# Designing a minibinder against hydroxymyristoyl-ACP dehydratase

The target is a hydroxymyristoyl-ACP dehydratase from Actinomycetes, or possibly one domain of it: MIIDRIVDVESGEYAVALVNVPNTLAVFDTHFPRFPVLPGVLLLDGMGAVARLVARQPLRRQQSIHGARFRHYVRPGDQIRITVHATEVAADAFACRAVAEVTGRKVATVRRLRFELEELR

The starting design is a 74-residue minibinder: GEVVRPSDDPNDFELNLSVGLSDAEVRRALRELRRAVRRGAPPPAIIQALDVLWAFSPAMSKAEFRREVRRILR

Folding the sequences together gives this model.
């Protein structure tokens, strides 16, 4: 998912960003033909993109997800507000919590997203 | 930890996932999702959980995953 607008960033602490869900995503042709909804994996990708704004070092791919809850569908044309708070900033790992909202309603929450850090030069 | 973790709230179950789930872990998770359905978990929670579970299941083909979903969640 592509971040359309950065609302706020405090490095090592938190970030808030807006992600628009385009009507033209090819995934909607098959997920689902009469009921298009954003797959949860793309929503998690969006949370990961915002987490990369918070991290002080480049993140490797996401290693684990804990306490993920999906509450409402995300539809074509929705604007997702993603808030990420860092919860662990260590030499070899970064973890955060994330909330995704559409029109002020939580559509997904994750208690802990964990990433390994890329090696520093 | 359990991939699908029940809670007291029927709208509330948690996913706990690491990269590289085995076929056995996937089947166990689908059985836990069946329990969540029987407890009244809403379709958004179930559908999104299935999508995420499939994404973390590198050993299972899409056709195999769909067969297991139909077998376990029917």
């Amino acid at each position: 998912m592509i971040i359309d607008r950065i609302v706020d960033v405090e490095s090592g602490e938190y970030a808030v960003a807006l992600v628009n869900v385009p009507n033209t995503l090819a995934v909607f042709d098959t997920h689902f033909p009469r009921f298009p909804v954003l797959p949860g994996v793309l929503l998690l990708d969006g949370m990961g993109a915002v987490a990369r704004l918070v991290a002080r070092q480049p993140l490797r791919r996401q290693q684990s997800i804990h306490g993920a809850r999906f509450r409402h569908y995300v539809r074509p044309g929705d604007q997702i507000r993603i808030t990420v708070h860092a919860t662990e900033v260590a030499a070899d790992a970064f973890a955060c919590r994330a909330v995704a909202e559409v029109t002020g309603r939580k559509v997904a929450t994750v208690r802990r997203l964990r990433f390994e850090l890329e090696e520093l030069r | 930890g359990e991939v699908v973790r029940p809670s007291d709230d029927p709208n509330d179950f948690e996913l706990n996932l690491s990269v590289g789930l085995s076929d056995a872990e996937v089947r166990r998770a689908l059985r836990e999702l069946r329990r969540a359905v029987r407890r009244g978990a809403p379709p958004p929670a179930i559908i999104q959980a299935l999508d995420v579970l499939w994404a973390f299941s590198p050993a299972m083909s899409k056709a195999e995953f769909r067969r297991e979903v139909r077998r376990i969640l029917r």

The site combines an exposed strand, from the target's Ser64 to Phe70, with a helical patch around its Gly40 and Val41 and loops bearing its His31, Phe32 and Tyr73. The binder pairs its own strand with the target's and lays its second helix across the patch.

All structures and outcomes here are computed, and none comes from a measurement. Each trial is compared with the parent sequence, the best design up to that point. Residues belong to the binder unless identified as the target's.

## Trial 1: Val19→Pro

Val19→Pro, in the loop after the strand, is predicted to be beneficial. Valine packs against target Arg61 and Gln63 and forms a backbone hydrogen bond with the latter. Proline loses that bond and rests on target Gln62 and Gln63. Its ring may compensate by stiffening the loop. The replacement is carried forward.

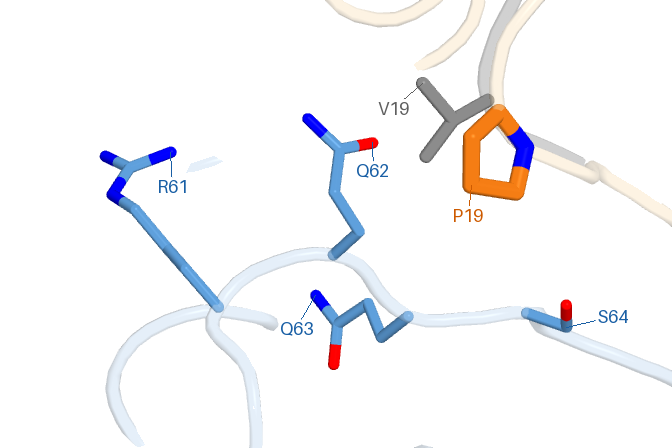
Val19→Pro near target Arg61, Gln62, Gln63 and Ser64, with the old side chain gray, the new one orange and target residues blue. Throughout, dashed lines are the polar contacts of just the one model drawn; the discussion ignores those that don't recur across predictions.

## Trial 2: Asp12→Phe, Leu17→Lys, Pro44→Arg

With Asp12→Phe, Leu17→Lys and Pro44→Arg, the modelled interaction gets much weaker, and no reliable complex emerges. In the parent sequence, Asp12 forms salt bridges from its loop to target Arg69 and Arg71, which phenylalanine cannot do. The other replacements put charges where the strand's Leu17 meets target Ile65 and the second helix's Pro44 meets target His72 and Tyr73. Any could be responsible.

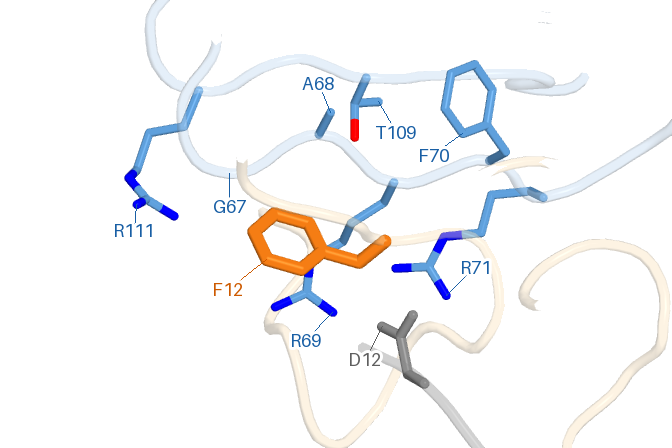
Asp12→Phe near target Arg69, Arg71 and Arg111, with the variant laid onto the parent's pose.

## Trial 3: Asp51→Ser, Val52→Phe

Asp51→Ser and Val52→Phe, both in the second helix, are together predicted to be deleterious. Serine trades a hydrogen bond with target His31 for one with the backbone of target Gly40. Phenylalanine touches the same target residues as valine, Gly40, Leu44 and Phe70, while Gln48 loses its packing on that glycine. The ring may be too bulky, although the pair's effects are not separated.

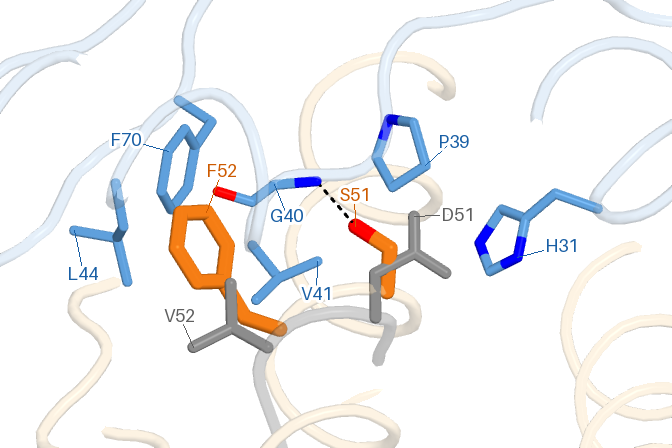
Val52→Phe and Asp51→Ser beside target His31, Pro39, Gly40, Leu44 and Phe70.

## Trial 4: Ala49→Val

Ala49→Val weakens the modelled interaction. From the second helix, alanine only grazes target Phe70, whereas valine packs against it. The added contact brings no benefit, perhaps because a β-branched side chain crowds the ring or suits the helix less well.

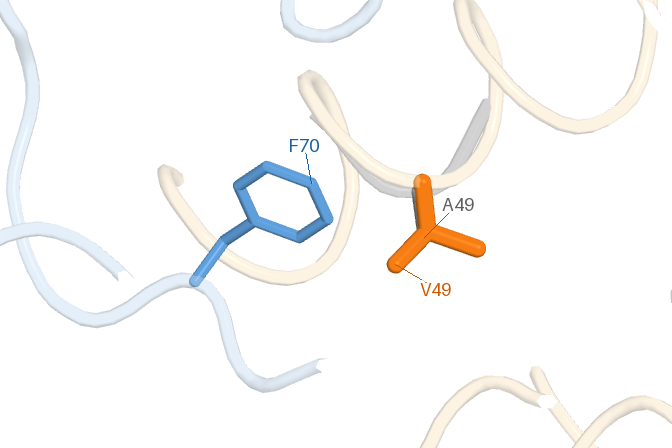
Ala49→Val beside target Phe70.

## Trial 5: Ser7→His, Leu15→Phe, Gln48→Arg

Ser7→His, Leu15→Phe and Gln48→Arg are predicted to be strongly deleterious as a set, leaving the binder's placement uncertain. Ser7, in a loop, hardly reaches target Arg69. Leu15 pairs its backbone with target Gly67 and Ala68 and packs on target Phe70, while Gln48, in the second helix, hydrogen-bonds to the backbone of target Leu38 and Gly40. Larger side chains may fit poorly at these two close contacts.

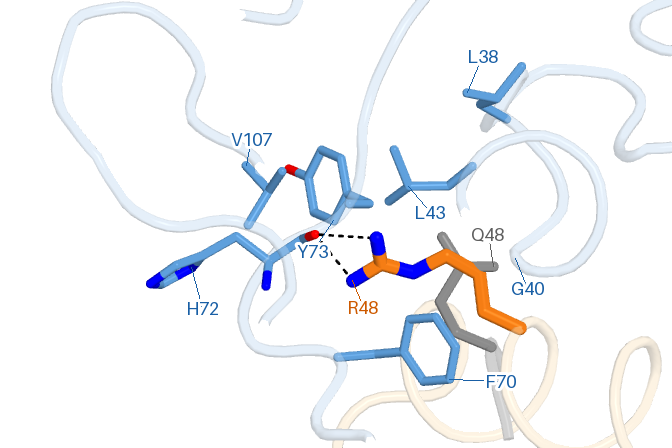
Gln48→Arg among target Leu38, Gly40, Phe70 and His72.

## Trial 6: Arg5→Glu, Leu15→Ile, Phe56→Trp

After Arg5→Glu, Leu15→Ile and Phe56→Trp, the modelled interaction is far weaker and no dependable pose is found. Glutamate should relieve the repulsion between loop residue Arg5 and target Arg111. However, isoleucine reshapes the strand's contact with target Phe70, and tryptophan enlarges the second-helix residue lying on target Ile65. Either could outweigh that relief.

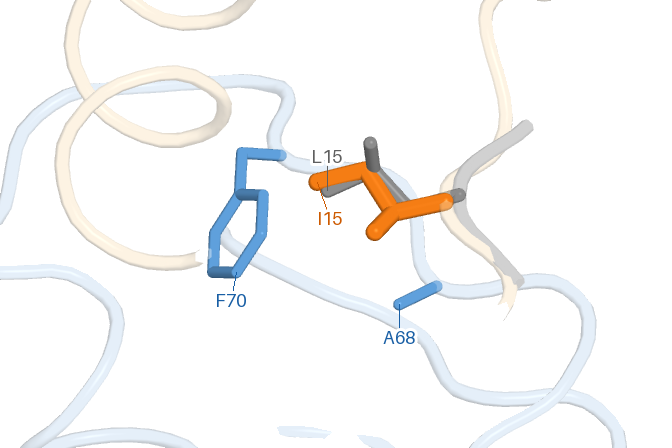
Leu15→Ile beside target Ala68 and Phe70.

## Trial 7: Ala55→Trp

Ala55→Trp is predicted to be neutral. Both side chains pack from the second helix onto target Val41, and small gains at Asn16 and Pro44 make no evident difference. The position appears to tolerate bulk without profiting from it. The parent sequence keeps alanine.

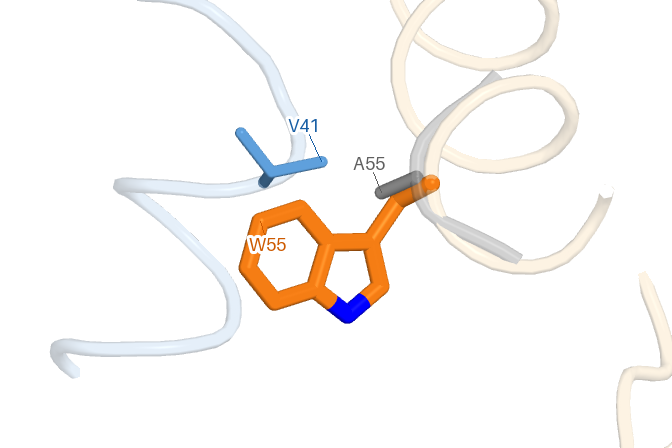
Ala55→Trp beside target Val41.

## Trial 8: Asn16→Thr, Leu17→Met

The strand replacements Asn16→Thr and Leu17→Met greatly weaken the modelled interaction, and the binder has no trustworthy position. Asn16 hydrogen-bonds to the backbone of target Gly67, which the shorter threonine may not reach. Methionine stays hydrophobic but may fit target Ile65 less snugly than leucine.

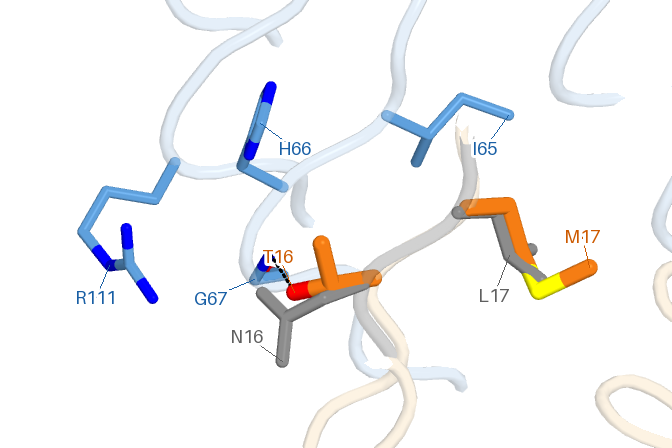
Asn16→Thr and Leu17→Met along target Ile65, His66 and Gly67.

## Trial 9: Leu15→Ser

Leu15→Ser alone is predicted to be strongly deleterious, with no convincing complex. Serine could in principle make the same backbone hydrogen bonds, but it lacks the hydrocarbon that meets target Phe70. Leucine's size and shape probably help seat the strand.

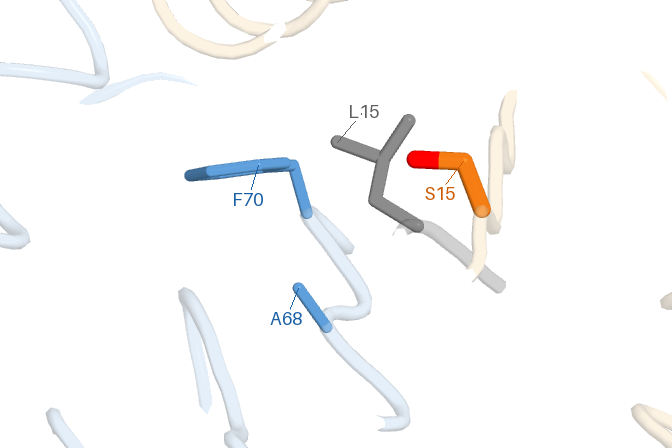
Leu15→Ser beside target Ala68 and Phe70.

## Trial 10: Asp51→Ser, Trp54→Glu

With Asp51→Ser and Trp54→Glu in the second helix, the modelled interaction gets stronger. Serine gives up target His31, keeps its packing on target Pro39, and hydrogen-bonds to the backbone of target Gly40 and Val41. A small hydroxyl plausibly suits this approach to the start of a helix. Neither residue at position 54 makes lasting contact, but its contribution cannot be excluded. Both replacements are kept, and the result casts suspicion on Phe52 in trial 3.

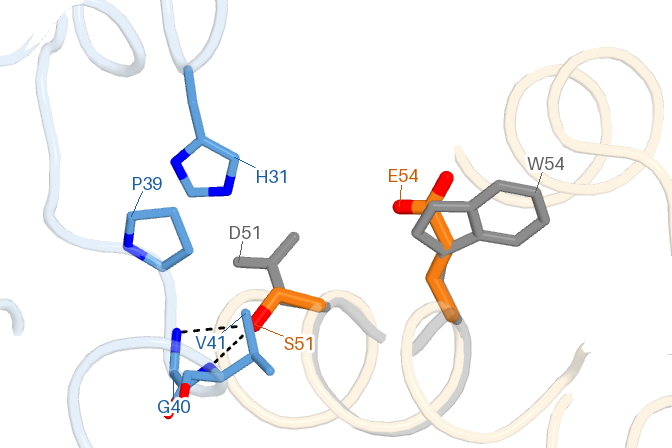
Asp51→Ser and Trp54→Glu, shown with target His31, Pro39, Gly40 and Val41.

## Trial 11: Ala36→Leu, Glu64→Ala, Val69→Ala

Ala36→Leu in the first helix, with Glu64→Ala and Val69→Ala in the third, is predicted to be beneficial. None of these positions touches the target consistently before or after, and Asp12 loses its packing on target Arg69. The contacts do not explain the gain, which may arise within the binder's fold. All three enter the parent sequence.

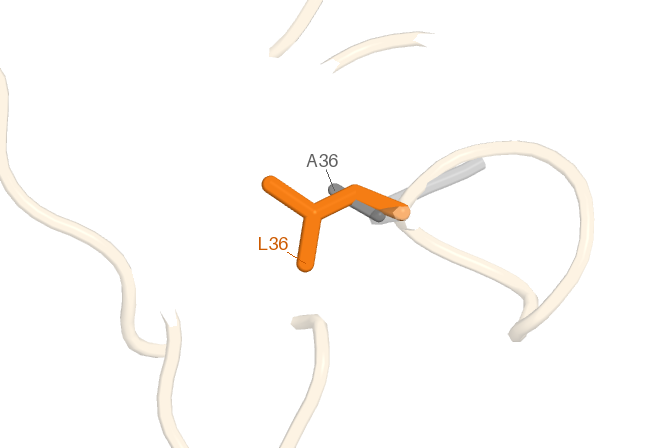
Ala36→Leu, with no target residue close enough to be drawn.

## Trial 12: Glu14→Asp, Ala45→Glu, Ser51→Glu

Glu14→Asp, Ala45→Glu and Ser51→Glu make the modelled interaction much weaker. Glu14, just before the strand, bridges target Arg69 and Arg111, but the shorter aspartate reaches only Arg111. In the second helix, Glu45 picks up target Arg69, and Glu51 exchanges serine's backbone hydrogen bonds for one with target His31. Leu15 loses its hold on target Ala68 and Phe70, suggesting that the new polar contacts come at the expense of the strand.

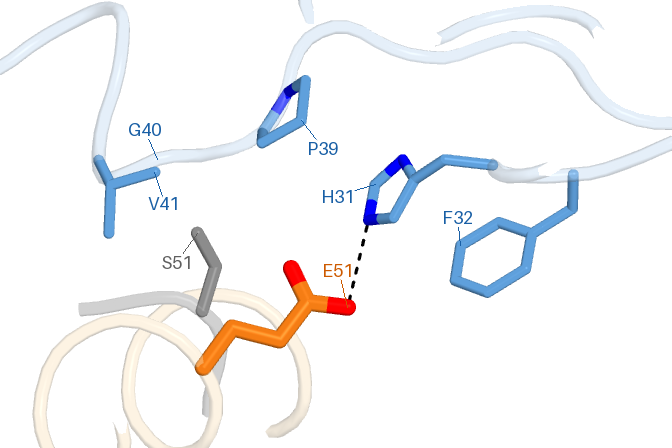
Ser51→Glu near target His31, Pro39, Gly40 and Val41.

## Trial 13: Leu15→Gly

Leu15→Gly is predicted to be severely deleterious, and no credible pose remains. Glycine removes the side chain facing target Phe70 and makes the pairing backbone more flexible. As with serine, the strand probably loses the support it needs.

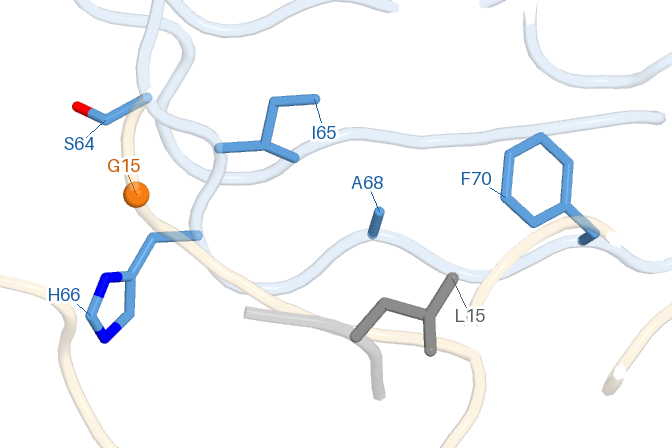
Leu15→Gly near target Ala68 and Phe70, with the variant laid onto the parent's pose.

## Trial 14: Pro42→Asp, Pro44→Gly, Val52→Ala

Pro42→Asp, Pro44→Gly and Val52→Ala strengthen the modelled interaction. Asp42, in the loop before the second helix, comes just within reach of target Tyr73. Gly44 and Ala52 only brush the target, where their predecessors packed against it. Meanwhile Ile47 gains target Phe35 and Val37, and Ala49 gains target Phe70, although Leu15, Pro19 and Ile47 each lose a packing partner. Smaller side chains may let the helix settle into a better position. The three are carried forward together.

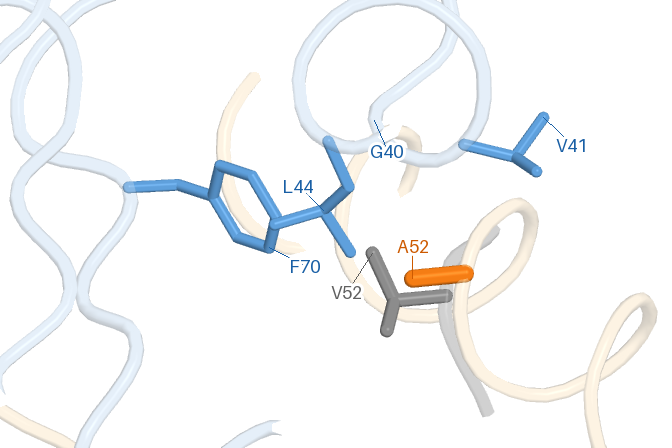
Val52→Ala facing target Gly40, Val41, Leu44 and Phe70.

## Trial 15: Leu17→Ile, Gly44→Ala, Gln48→His

The prediction for Leu17→Ile, Gly44→Ala and Gln48→His is strongly deleterious. Ile17 preserves the contacts with target Ile65, and Ala44 packs on target His72 and Tyr73. His48 hydrogen-bonds to the backbone of target Gly40 and His72 instead of Leu38, and Ala49 loses target Phe70. The helix may be displaced, but no single cause is established.

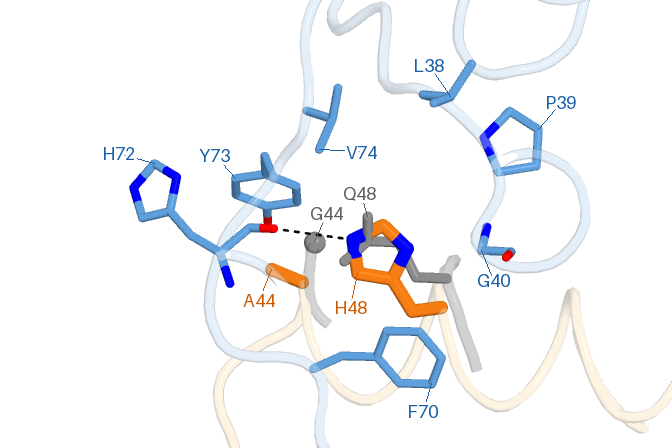
Gln48→His and Gly44→Ala near target Leu38, Gly40, His72 and Tyr73.

## Trial 16: Leu15→Phe, Arg70→Gln

Under Leu15→Phe and Arg70→Gln, the modelled interaction weakens sharply. Phe15 keeps the backbone bond to target Ala68 and adds packing on target Ala68 and Phe70, while position 70, in the third helix, stays clear of the target. The contacts offer no explanation, though a need for leucine's shape would fit every trial at position 15.

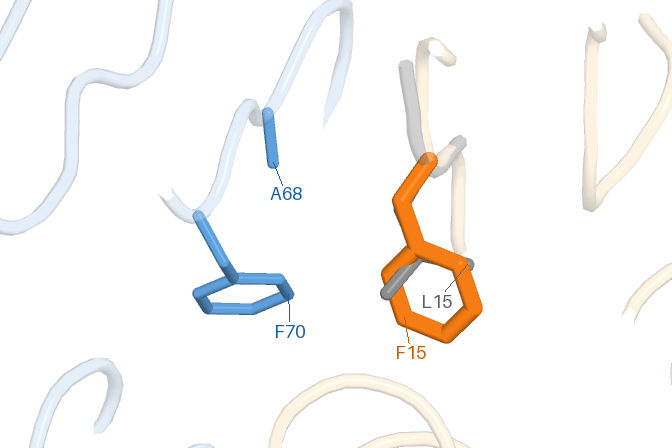
Leu15→Phe beside target Ala68 and Phe70.

## Trial 17: Glu14→Tyr, Leu17→Phe, Glu54→Arg

Glu14→Tyr, Leu17→Phe and Glu54→Arg are predicted to be highly deleterious. Tyrosine retains the packing on target Gly67 and Arg69 but forfeits both salt bridges, a plausible cause. Phe17 keeps its contacts with target Ile65, and Arg54 makes no lasting contact. Elsewhere Leu15 regains target Phe70 as Ala49 loses it.

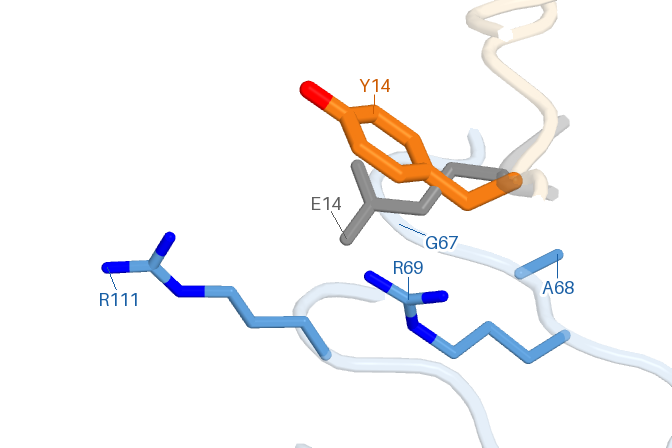
Glu14→Tyr near target Gly67, Arg69 and Arg111.

## The final design

The best design comes from trial 14 and carries the replacements of trials 1, 10, 11 and 14: GEVVRPSDDPNDFELNLSPGLSDAEVRRALRELRRLVRRGADPGAIIQALSALEAFSPAMSKAAFRREARRILR

Its modelled interaction is far stronger than that of the starting design, and its interface is predicted with confidence. In this model, Ala69 and Leu73 of the third helix also rest on target Phe32.

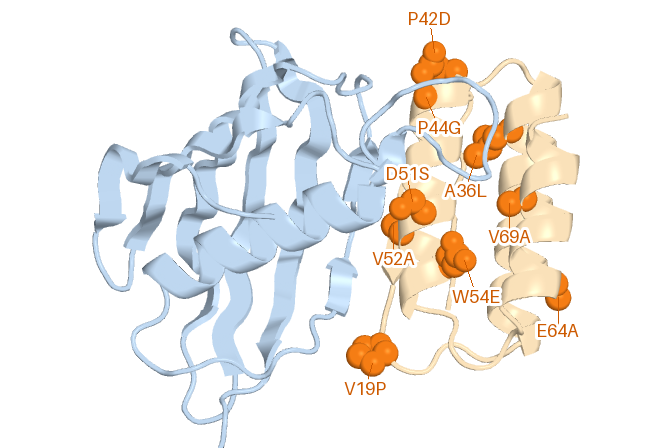
The final complex, with the target pale blue, the binder pale orange and side chains that differ from the start as orange spheres.

## What the target wants from a binder

The predictions favor a strand bonded to the backbone of target Ile65, Gly67 and Ala68, presenting Leu15, Asn16 and Leu17 and followed by Pro19. The evidence is clearest for Leu15, where serine and glycine each fare badly alone. Ahead of the strand, they favor acidic side chains: Asp12 for target Arg69, and Glu14, long enough to reach both target Arg69 and Arg111.

On the second helix, the favored pattern has hydrophobic Ile47 against target Phe32, Phe35 and Val37, and Phe56 against target Ile65. Gln48 and Ser51 supply neutral hydrogen-bonding groups to the target backbone at Leu38, Gly40 and Val41, with small residues at positions 44, 49 and 52.

The predictions argue against shrinking or reshaping Leu15, disturbing the acidic pair, and adding bulk near target Gly40 and Phe70. Most of these preferences rest on grouped replacements, and added contact alone is a poor guide to the predicted outcome.